Designing a minibinder against the Tsarbombavirus terminase small subunit

The target is the terminase small subunit from Tsarbombavirus: MAKNNDARILALKKLIEEKREKLGDWNEILKTETNCVFIWNNEKKNIRVLREDELPFFISLFHSLIVSAETQDLPLASVKMSGNSVQGMLNDCKARFTQLTKAEELRDLQRAEAKLDKLLSEDKKTELELDDLEGMLKGDKE

The starting minibinder is: MKEKIEKYRKMFLDIIDDFVEAFKKYYRDKGEDEDDPESAEDAVEELVSYAEEVFEEHVKRLS

This is the structural model for those sequences.
Amino acid sequence: MAKNNDARILALKKLIEEKREKLGDWNEILKTETNCVFIWNNEKKNIRVLREDELPFFISLFHSLIVSAETQDLPLASVKMSGNSVQGMLNDCKARFTQLTKAEELRDLQRAEAKLDKLLSEDKKTELELDDLEGMLKGDKE
Amino acid sequence: MKEKIEKYRKMFLDIIDDFVEAFKKYYRDKGEDEDDPESAEDAVEELVSYAEEVFEEHVKRLS
């Protein structure tokens, strides 16, 4: 019983370390800003207002516009939507999507680390209580 | 679900309108310097049709 829990704790520590290595440098990713805007309901909106579940649609849309324009030999690079190129819109959507998905993974990892630390801290608290009892029984009478 | 699809449709239509107007502006400015390309208008319409197909496929995946 105790050996099974120790092995599970060790496996969880290793898994957390593996996930942290895959995530890379989050500071640079989280600081990346999107600059492109689009018009929605007669207002200019920055790409960053798009939700994680909305971004795959916009990525598909802008990608299809680019592919179609290349197929039709249209000069898409000379055309601006609200001051932005369509390639710029696609790049911003991809960057924002990556940003949101990595932020979610980081938050999940932080919650897992906190839960594991709590489990380890309770084990250490018990050990410290036993040490305290031993000191009281030996140290006080001498 | 229907509220989410209607939001996507409105966003799609607004973006497509902006895109079409950007192309109209480009060809209007270019047409004053060169021949008037009727085929460019047809190509833009075909491009919008592809975008509509992408939108409809996305809506189907939400169903």
């Amino acid at each position: 019983m105790a050996k099974n829990n120790d092995a599970r704790i060790l496996a969880l520590k290793k898994l957390i370390e593996e996930k942290r290595e895959k995530l890379g440098d989050w500071n640079e990713i989280l600081k990346t800003e999107t600059n492109c805007v689009f018009i929605w309901n007669n207002e200019k909106k920055n790409i960053r207002v798009l939700r994680e579940d909305e971004l795959p649609f916009f990525i598909s849309l802008f990608h299809s516009l680019i592919v179609s324009a290349e197929t039709q030999d249209l000069p898409l690079a000379s055309v601006k939507m609200s001051g932005n190129s369509v390639q710029g819109m696609l790049n911003d959507c991809k960057a924002r999507f990556t940003q949101l998905t990595k932020a979610e993974e980081l938050r999940d990892l932080q919650r897992a680390e906190a839960k594991l630390d709590k489990l380890l801290s309770e084990d250490k608290k018990t050990e410290l209580e036993l040490d305290d009892l031993e000191g009281m029984l030996k140290g006080d009478k001498e | 679900m229907k509220e989410k699809i209607e939001k996507y449709r409105k966003m799609f239509l607004d973006i497509i309108d902006d895109f079409v107007e950007a192309f109209k502006k480009y060809y209007r400015d270019k047409g004053e310097d060169e021949d008037d390309p009727e085929s460019a208008e047809d190509a833009v319409e075909e491009l919008v049709s592809y975008a509509e197909e992408v939108f409809e496929e996305h809506v189907k995946r939400l169903s």

All structures and binding outcomes described here are computed predictions, not measurements.

1. The first candidate combines M11A and H58F and is predicted to improve binding. In the binder's first helix, Ala11 keeps methionine's contacts with target Trp40 and Phe58 but gives up Phe38. In the second helix, binder Phe58 meets target Phe57, as histidine did, and elsewhere binder Lys10 gains target Asn41. Alanine may fit more easily among the aromatic rings, or phenylalanine may be a better nonpolar partner, but their effects cannot be separated. Both mutations enter the baseline, the best design so far.

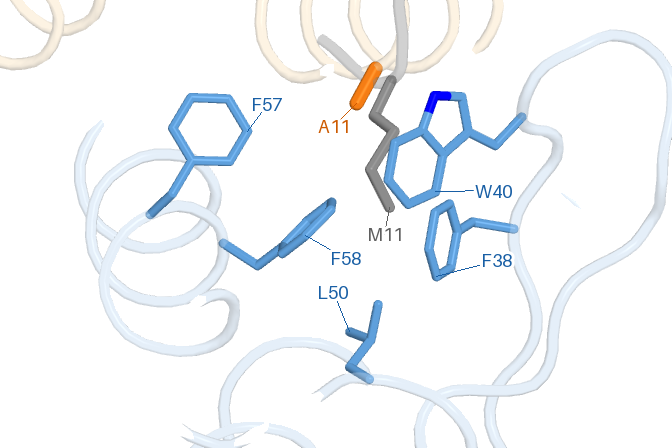
M11A beside target Phe38, Trp40 and Phe58, with the old side chain in gray, the new one in orange and target residues in blue. These views use one predicted model apiece and draw its polar contacts as dashes; the text follows the consensus of the predictions, so the two can differ.

2. With K4I and K7R, early in the first helix, predicted affinity is about the same. Ile4 loses a faint contact with target Asp53. Arg7 behaves like lysine, lying against target Trp40 and forming a salt bridge with Glu54 near the like-charged Arg51. Keeping the positive charge plausibly preserves this arrangement. Neither mutation is kept.

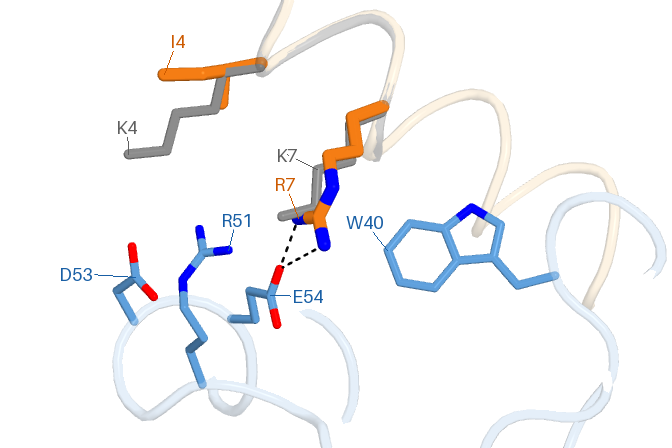
K4I and K7R with target Trp40, Arg51, Asp53 and Glu54.

3. F23L, in the first helix, leaves predicted binding essentially unchanged. Phenylalanine touches Leu74, Pro75, Leu76 and Val79 in a target loop, whereas leucine reaches only Pro75. Target Val79 also trades binder Tyr26 for Phe19. The large ring appears dispensable despite its broad reach, but the baseline stays as it is.

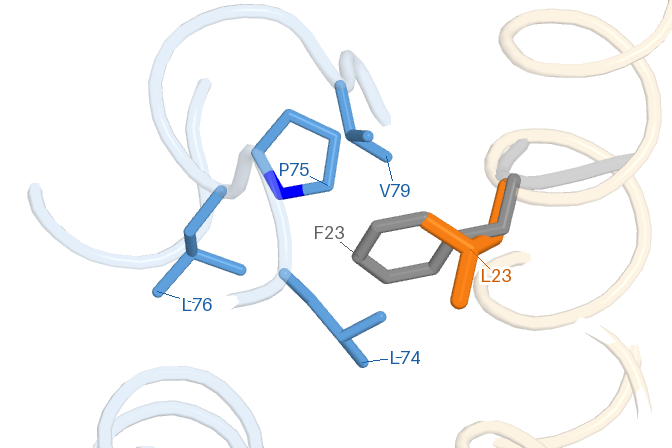
F23L with target Leu74, Pro75, Leu76 and Val79.

4. A11V is predicted to impair binding. Valine touches the same target residues as alanine, Trp40 and Phe58, while target Phe57 loses binder Tyr8 and gains Phe12. Valine branches close to the backbone and suits helices less well, so it may disturb a closely fitted site. Ala11 stays.

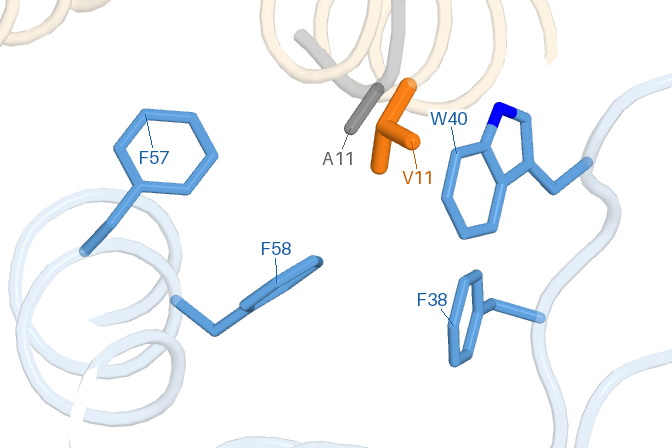
A11V among target Phe38, Trp40, Phe57 and Phe58.

5. Pairing Y27L with F58Y makes little difference to predicted affinity. In the first helix, Leu27 loses tyrosine's contact with target Pro75, as does binder Phe23. Binder Tyr58 keeps an aromatic ring against target Phe57. New contacts from binder Ala22 to target Met81 and binder Tyr50 to target Val67 may offset the losses. The baseline is unchanged.

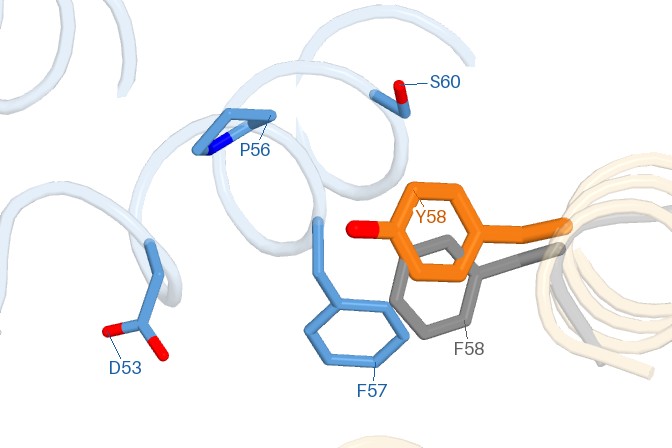
F58Y near target Asp53, Pro56, Phe57 and Ser60.

6. The candidate carrying I15Q and L47H is far less likely to bind, by the model. In the baseline, Ile15 on the first helix nestles among target Phe38, Phe58, Leu61, Phe62 and Met81, while Leu47 on the second meets target Ser68 and Ala69. The mutated binder cannot be placed reliably, so its contacts are unknown. Burying a polar amide in that hydrophobic cluster is probably costly, though histidine may contribute too. Both are discarded.

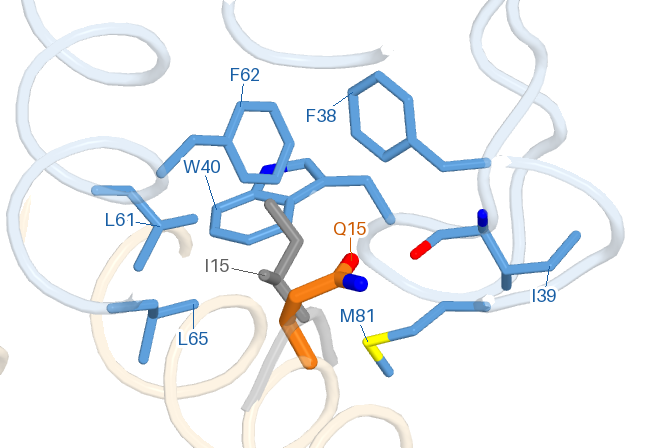
I15Q with target Phe38, Leu61, Phe62 and Met81.

7. Y8W and A11L together decrease predicted affinity. On the first helix, Tyr8 touches target Glu54 and Phe57; tryptophan instead touches Asp53 and Glu54, hydrogen bonding to the latter. Leu11 adds target Phe38, but binder Ile15 loses that residue and binder Lys10 loses target Asn41. Leucine may be displacing its neighbors, although its effect is not isolated. Neither mutation is retained.

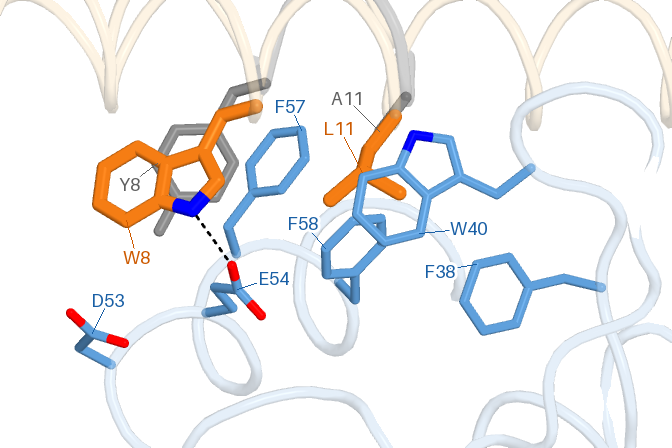
Y8W and A11L with target Phe38, Trp40, Asp53, Glu54 and Phe57.

8. For A11Q with A51V, predicted affinity decreases sharply. No dependable bound structure emerges to compare with the baseline, where Ala11 faces target Trp40 and Phe58, and Ala51 on the second helix only grazes target Leu61, Ser64 and Leu65. A larger, polar side chain at position 11 is a plausible cause, but valine could share responsibility. Both alanines remain.

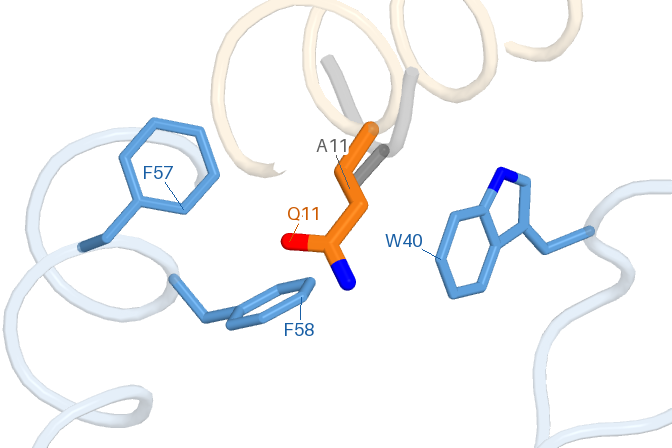
A11Q facing target Trp40, Phe57 and Phe58.

9. E46N, in the second helix, has no clear effect on predicted binding. Glutamate rests against target Gln72, while the shorter, neutral asparagine just brushes Gln72 and Ser68. Neither the charge nor the closer contact seems important here. The baseline keeps Glu46.

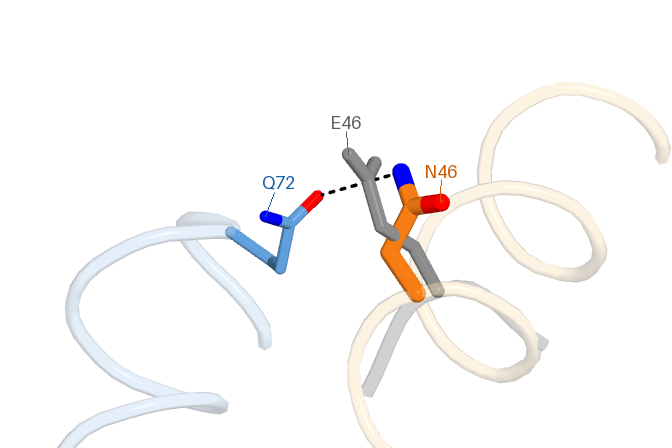
E46N beside target Gln72.

10. Combining A11L with E46H is predicted to impair binding. His46 retains only a marginal contact with target Gln72. Leu11 again reaches target Phe38, and again binder Ile15 and Lys10 lose target Phe38 and Asn41, respectively. Since loosening the Gln72 contact is tolerated with E46N, crowding at position 11 is the likelier explanation. The pair is dropped.

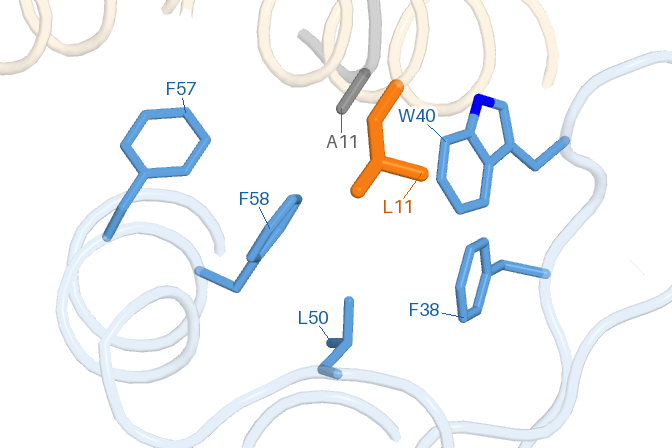
A11L with target Phe38, Trp40, Leu50 and Phe58.

11. With F12H and F23L, both in the first helix, predicted affinity increases. Phe12 lies against target Leu61, whereas histidine only skims Leu61 and Phe57. Leu23 keeps target Pro75 and Val79 but loses Leu74 and Leu76. Binder Phe19 gains target Val79, and binder Ala43 gains target Gln72. F23L alone is neutral, which suggests a role for His12 or the combination, though the contacts offer no clear reason. Both mutations join the baseline.

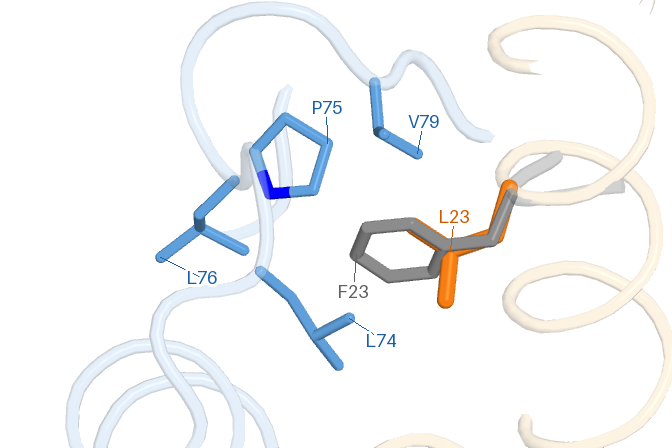
F23L alongside target Leu74, Pro75, Leu76 and Val79.

12. F19G and E46Q make the candidate less likely to bind, by the model. From the first helix, Phe19 reaches target Leu65, Leu76, Val79, Met81 and Val86; glycine leaves only a trace of contact with Met81. Gln46 keeps target Gln72 and adds Leu74. Removing the ring probably leaves a hydrophobic hollow unfilled, and glycine may also loosen the helix. Neither is carried forward.

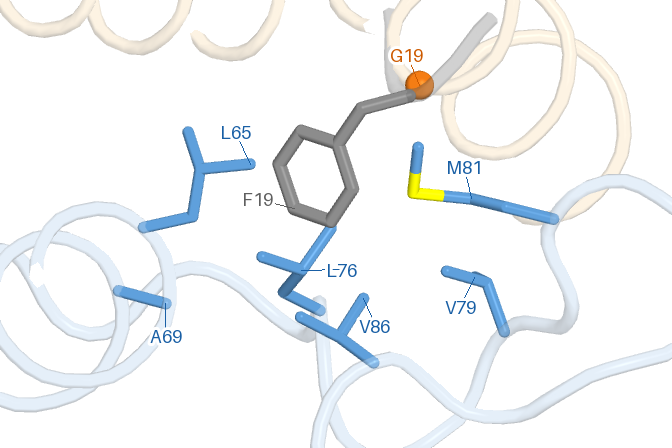
F19G among target Leu65, Leu76, Val79, Met81 and Val86.

13. A22V and L23W, neighbors on the first helix, are predicted to impair binding severely. In the baseline, Ala22 lightly touches target Val79 and Lys80, and Leu23 meets target Pro75 and Val79. The model finds no trustworthy placement for the candidate. Enlarging both side chains may overcrowd the target loop, but either mutation could be responsible. The baseline stands.

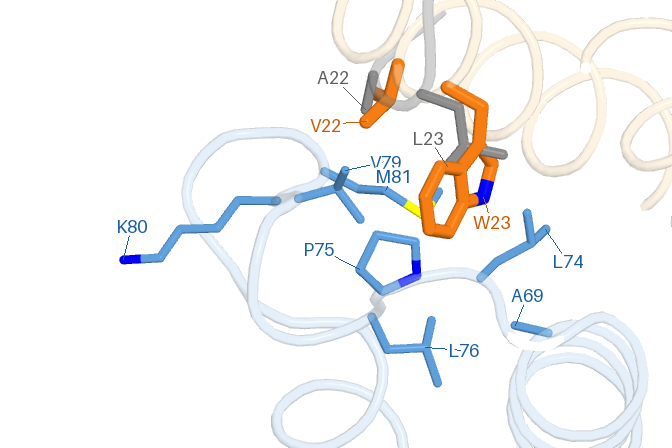
A22V and L23W with target Leu74, Pro75, Val79 and Lys80.

14. L47F decreases predicted affinity. Leucine contacts Leu65, Ser68 and Ala69 on a target helix. Phenylalanine keeps the first two but loses Ala69, and binder Leu23 loses target Val79. Both side chains are hydrophobic, so the likely problem is shape: a rigid, flat ring may fit this surface less well. Leu47 is retained.

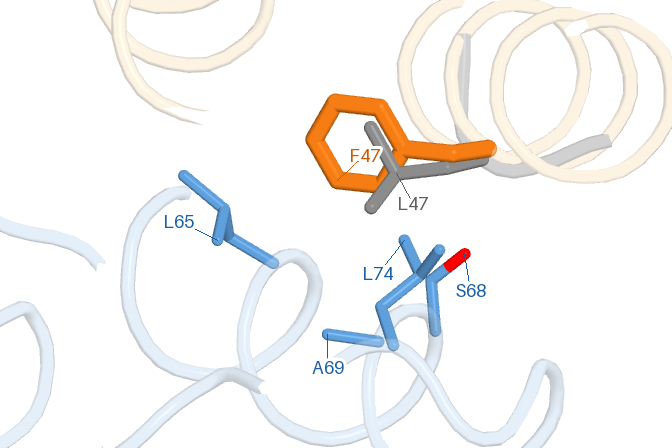
L47F beside target Leu65, Ser68, Ala69 and Leu74.

15. After K4R, the binder is about as likely to bind as before, by the model. Arginine, like lysine, makes only glancing contact with target Asp53. This peripheral position seems indifferent to which positive side chain it carries, and Lys4 stays.

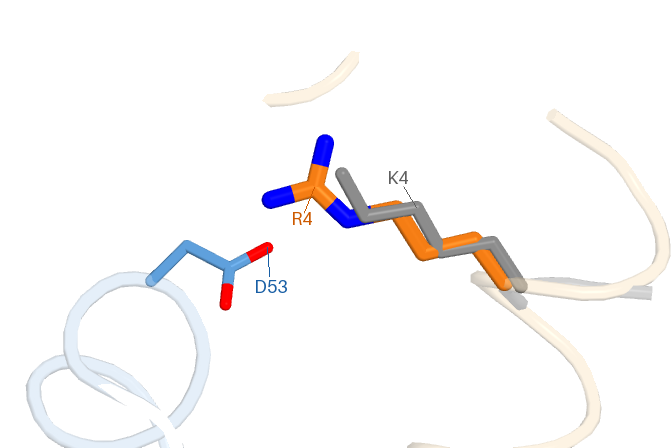
K4R near target Asp53.

16. V54F with F55V, in the second helix, is predicted to impair binding. Phe54 exchanges valine's contact with target Ser64 for Phe57, Ser60 and Leu61, while Val55 nearly loses touch with target Phe57. Farther away, binder Ile16, Leu23 and Ala43 lose target Leu65, Val79 and Gln72, respectively. Moving the ring along the helix may shift how the whole binder sits. Both mutations are set aside.

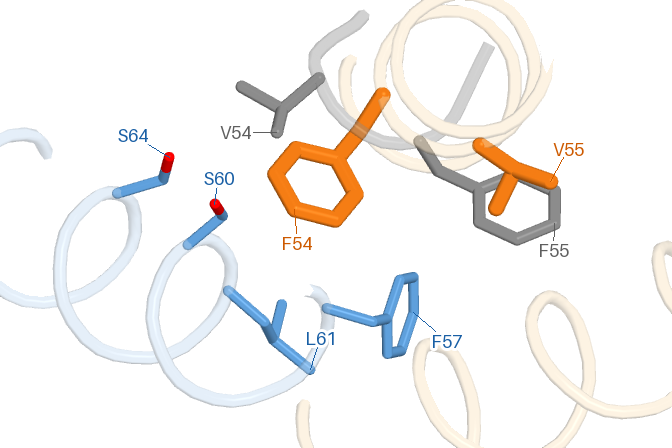
V54F and F55V with target Phe57, Ser60, Leu61 and Ser64.

17. D14E, in the first helix, leaves predicted affinity roughly level. Glutamate preserves aspartate's contact with target Trp40 and its hydrogen bond to the backbone of target Asn41. Binder Asp18 loses its hydrogen bond to target Ser82 without an evident net penalty. Either acid seems to serve, and the baseline keeps Asp14.

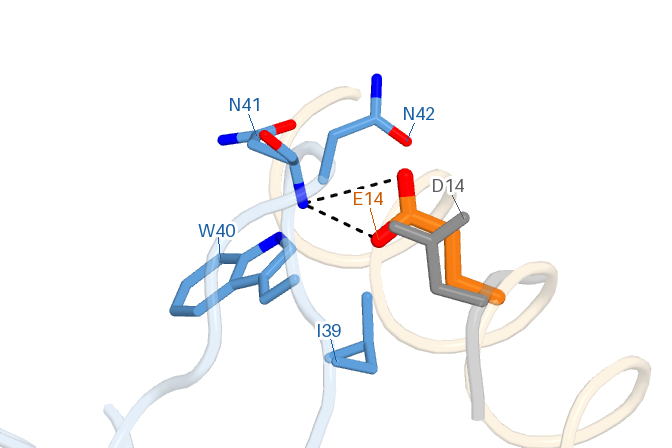
D14E with target Ile39, Trp40, Asn41 and Asn42.

18. A51L is predicted to improve binding greatly. Ala51 has no consistent target contact in the baseline, whereas leucine extends from the second helix to target Ser64 and Leu65. It probably fills spare room with nonpolar surface, outweighing the contacts lost between binder Ile16 and target Leu65 and between binder Leu23 and target Val79. The mutation is kept.

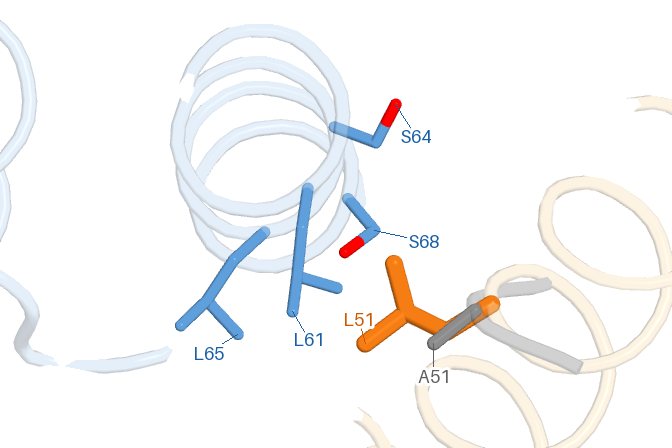
A51L with target Leu61, Ser64, Leu65 and Ser68.

The best design overall carries M11A, F12H, F23L, A51L and H58F. Its modelled interface is confident, and its predicted binding is far better than that of the starting design. Its sequence is: MKEKIEKYRKAHLDIIDDFVEALKKYYRDKGEDEDDPESAEDAVEELVSYLEEVFEEFVKRLS

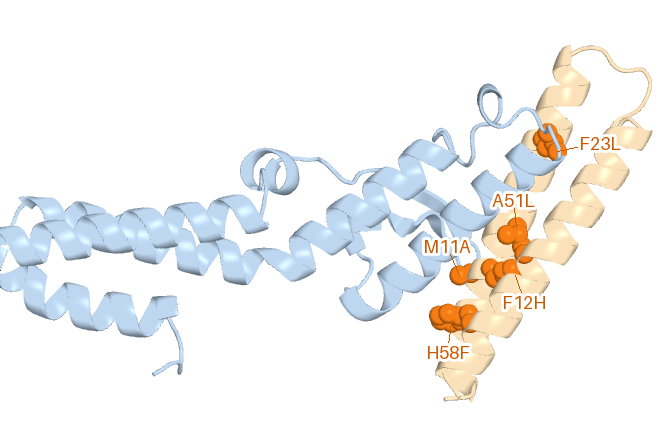
The whole final complex, with the target in pale blue, the binder in pale orange and side chains that differ from the start as orange spheres.

The predictions favor a binder whose two helices present closely fitted hydrophobic side chains. On the first helix, Ile15 fills the target cluster around Phe38, Phe58 and Phe62, and Phe19 covers the patch around target Leu65, Leu76 and Met81. Position 11 does best as a small alanine against target Trp40 and Phe58, and leucine suffices at 23, accompanied by histidine at 12. On the second helix, leucine is preferred over phenylalanine at 47 and over alanine at 51, the latter being the clearest single gain. Aromatic rings at binder positions 55 and 58 meet target Phe57.

Around this core, the favored design has a positive residue at 7 for target Glu54 and an acid at 14 for the backbone of target Asn41, while positions 4 and 46 tolerate some variation. The predictions argue against added bulk at 11 or an aromatic ring at 47. With less certainty, because the mutations come in pairs, they also discourage a polar residue at 15, glycine at 19, enlarging 22 and 23 together, and moving the ring from 55 to 54.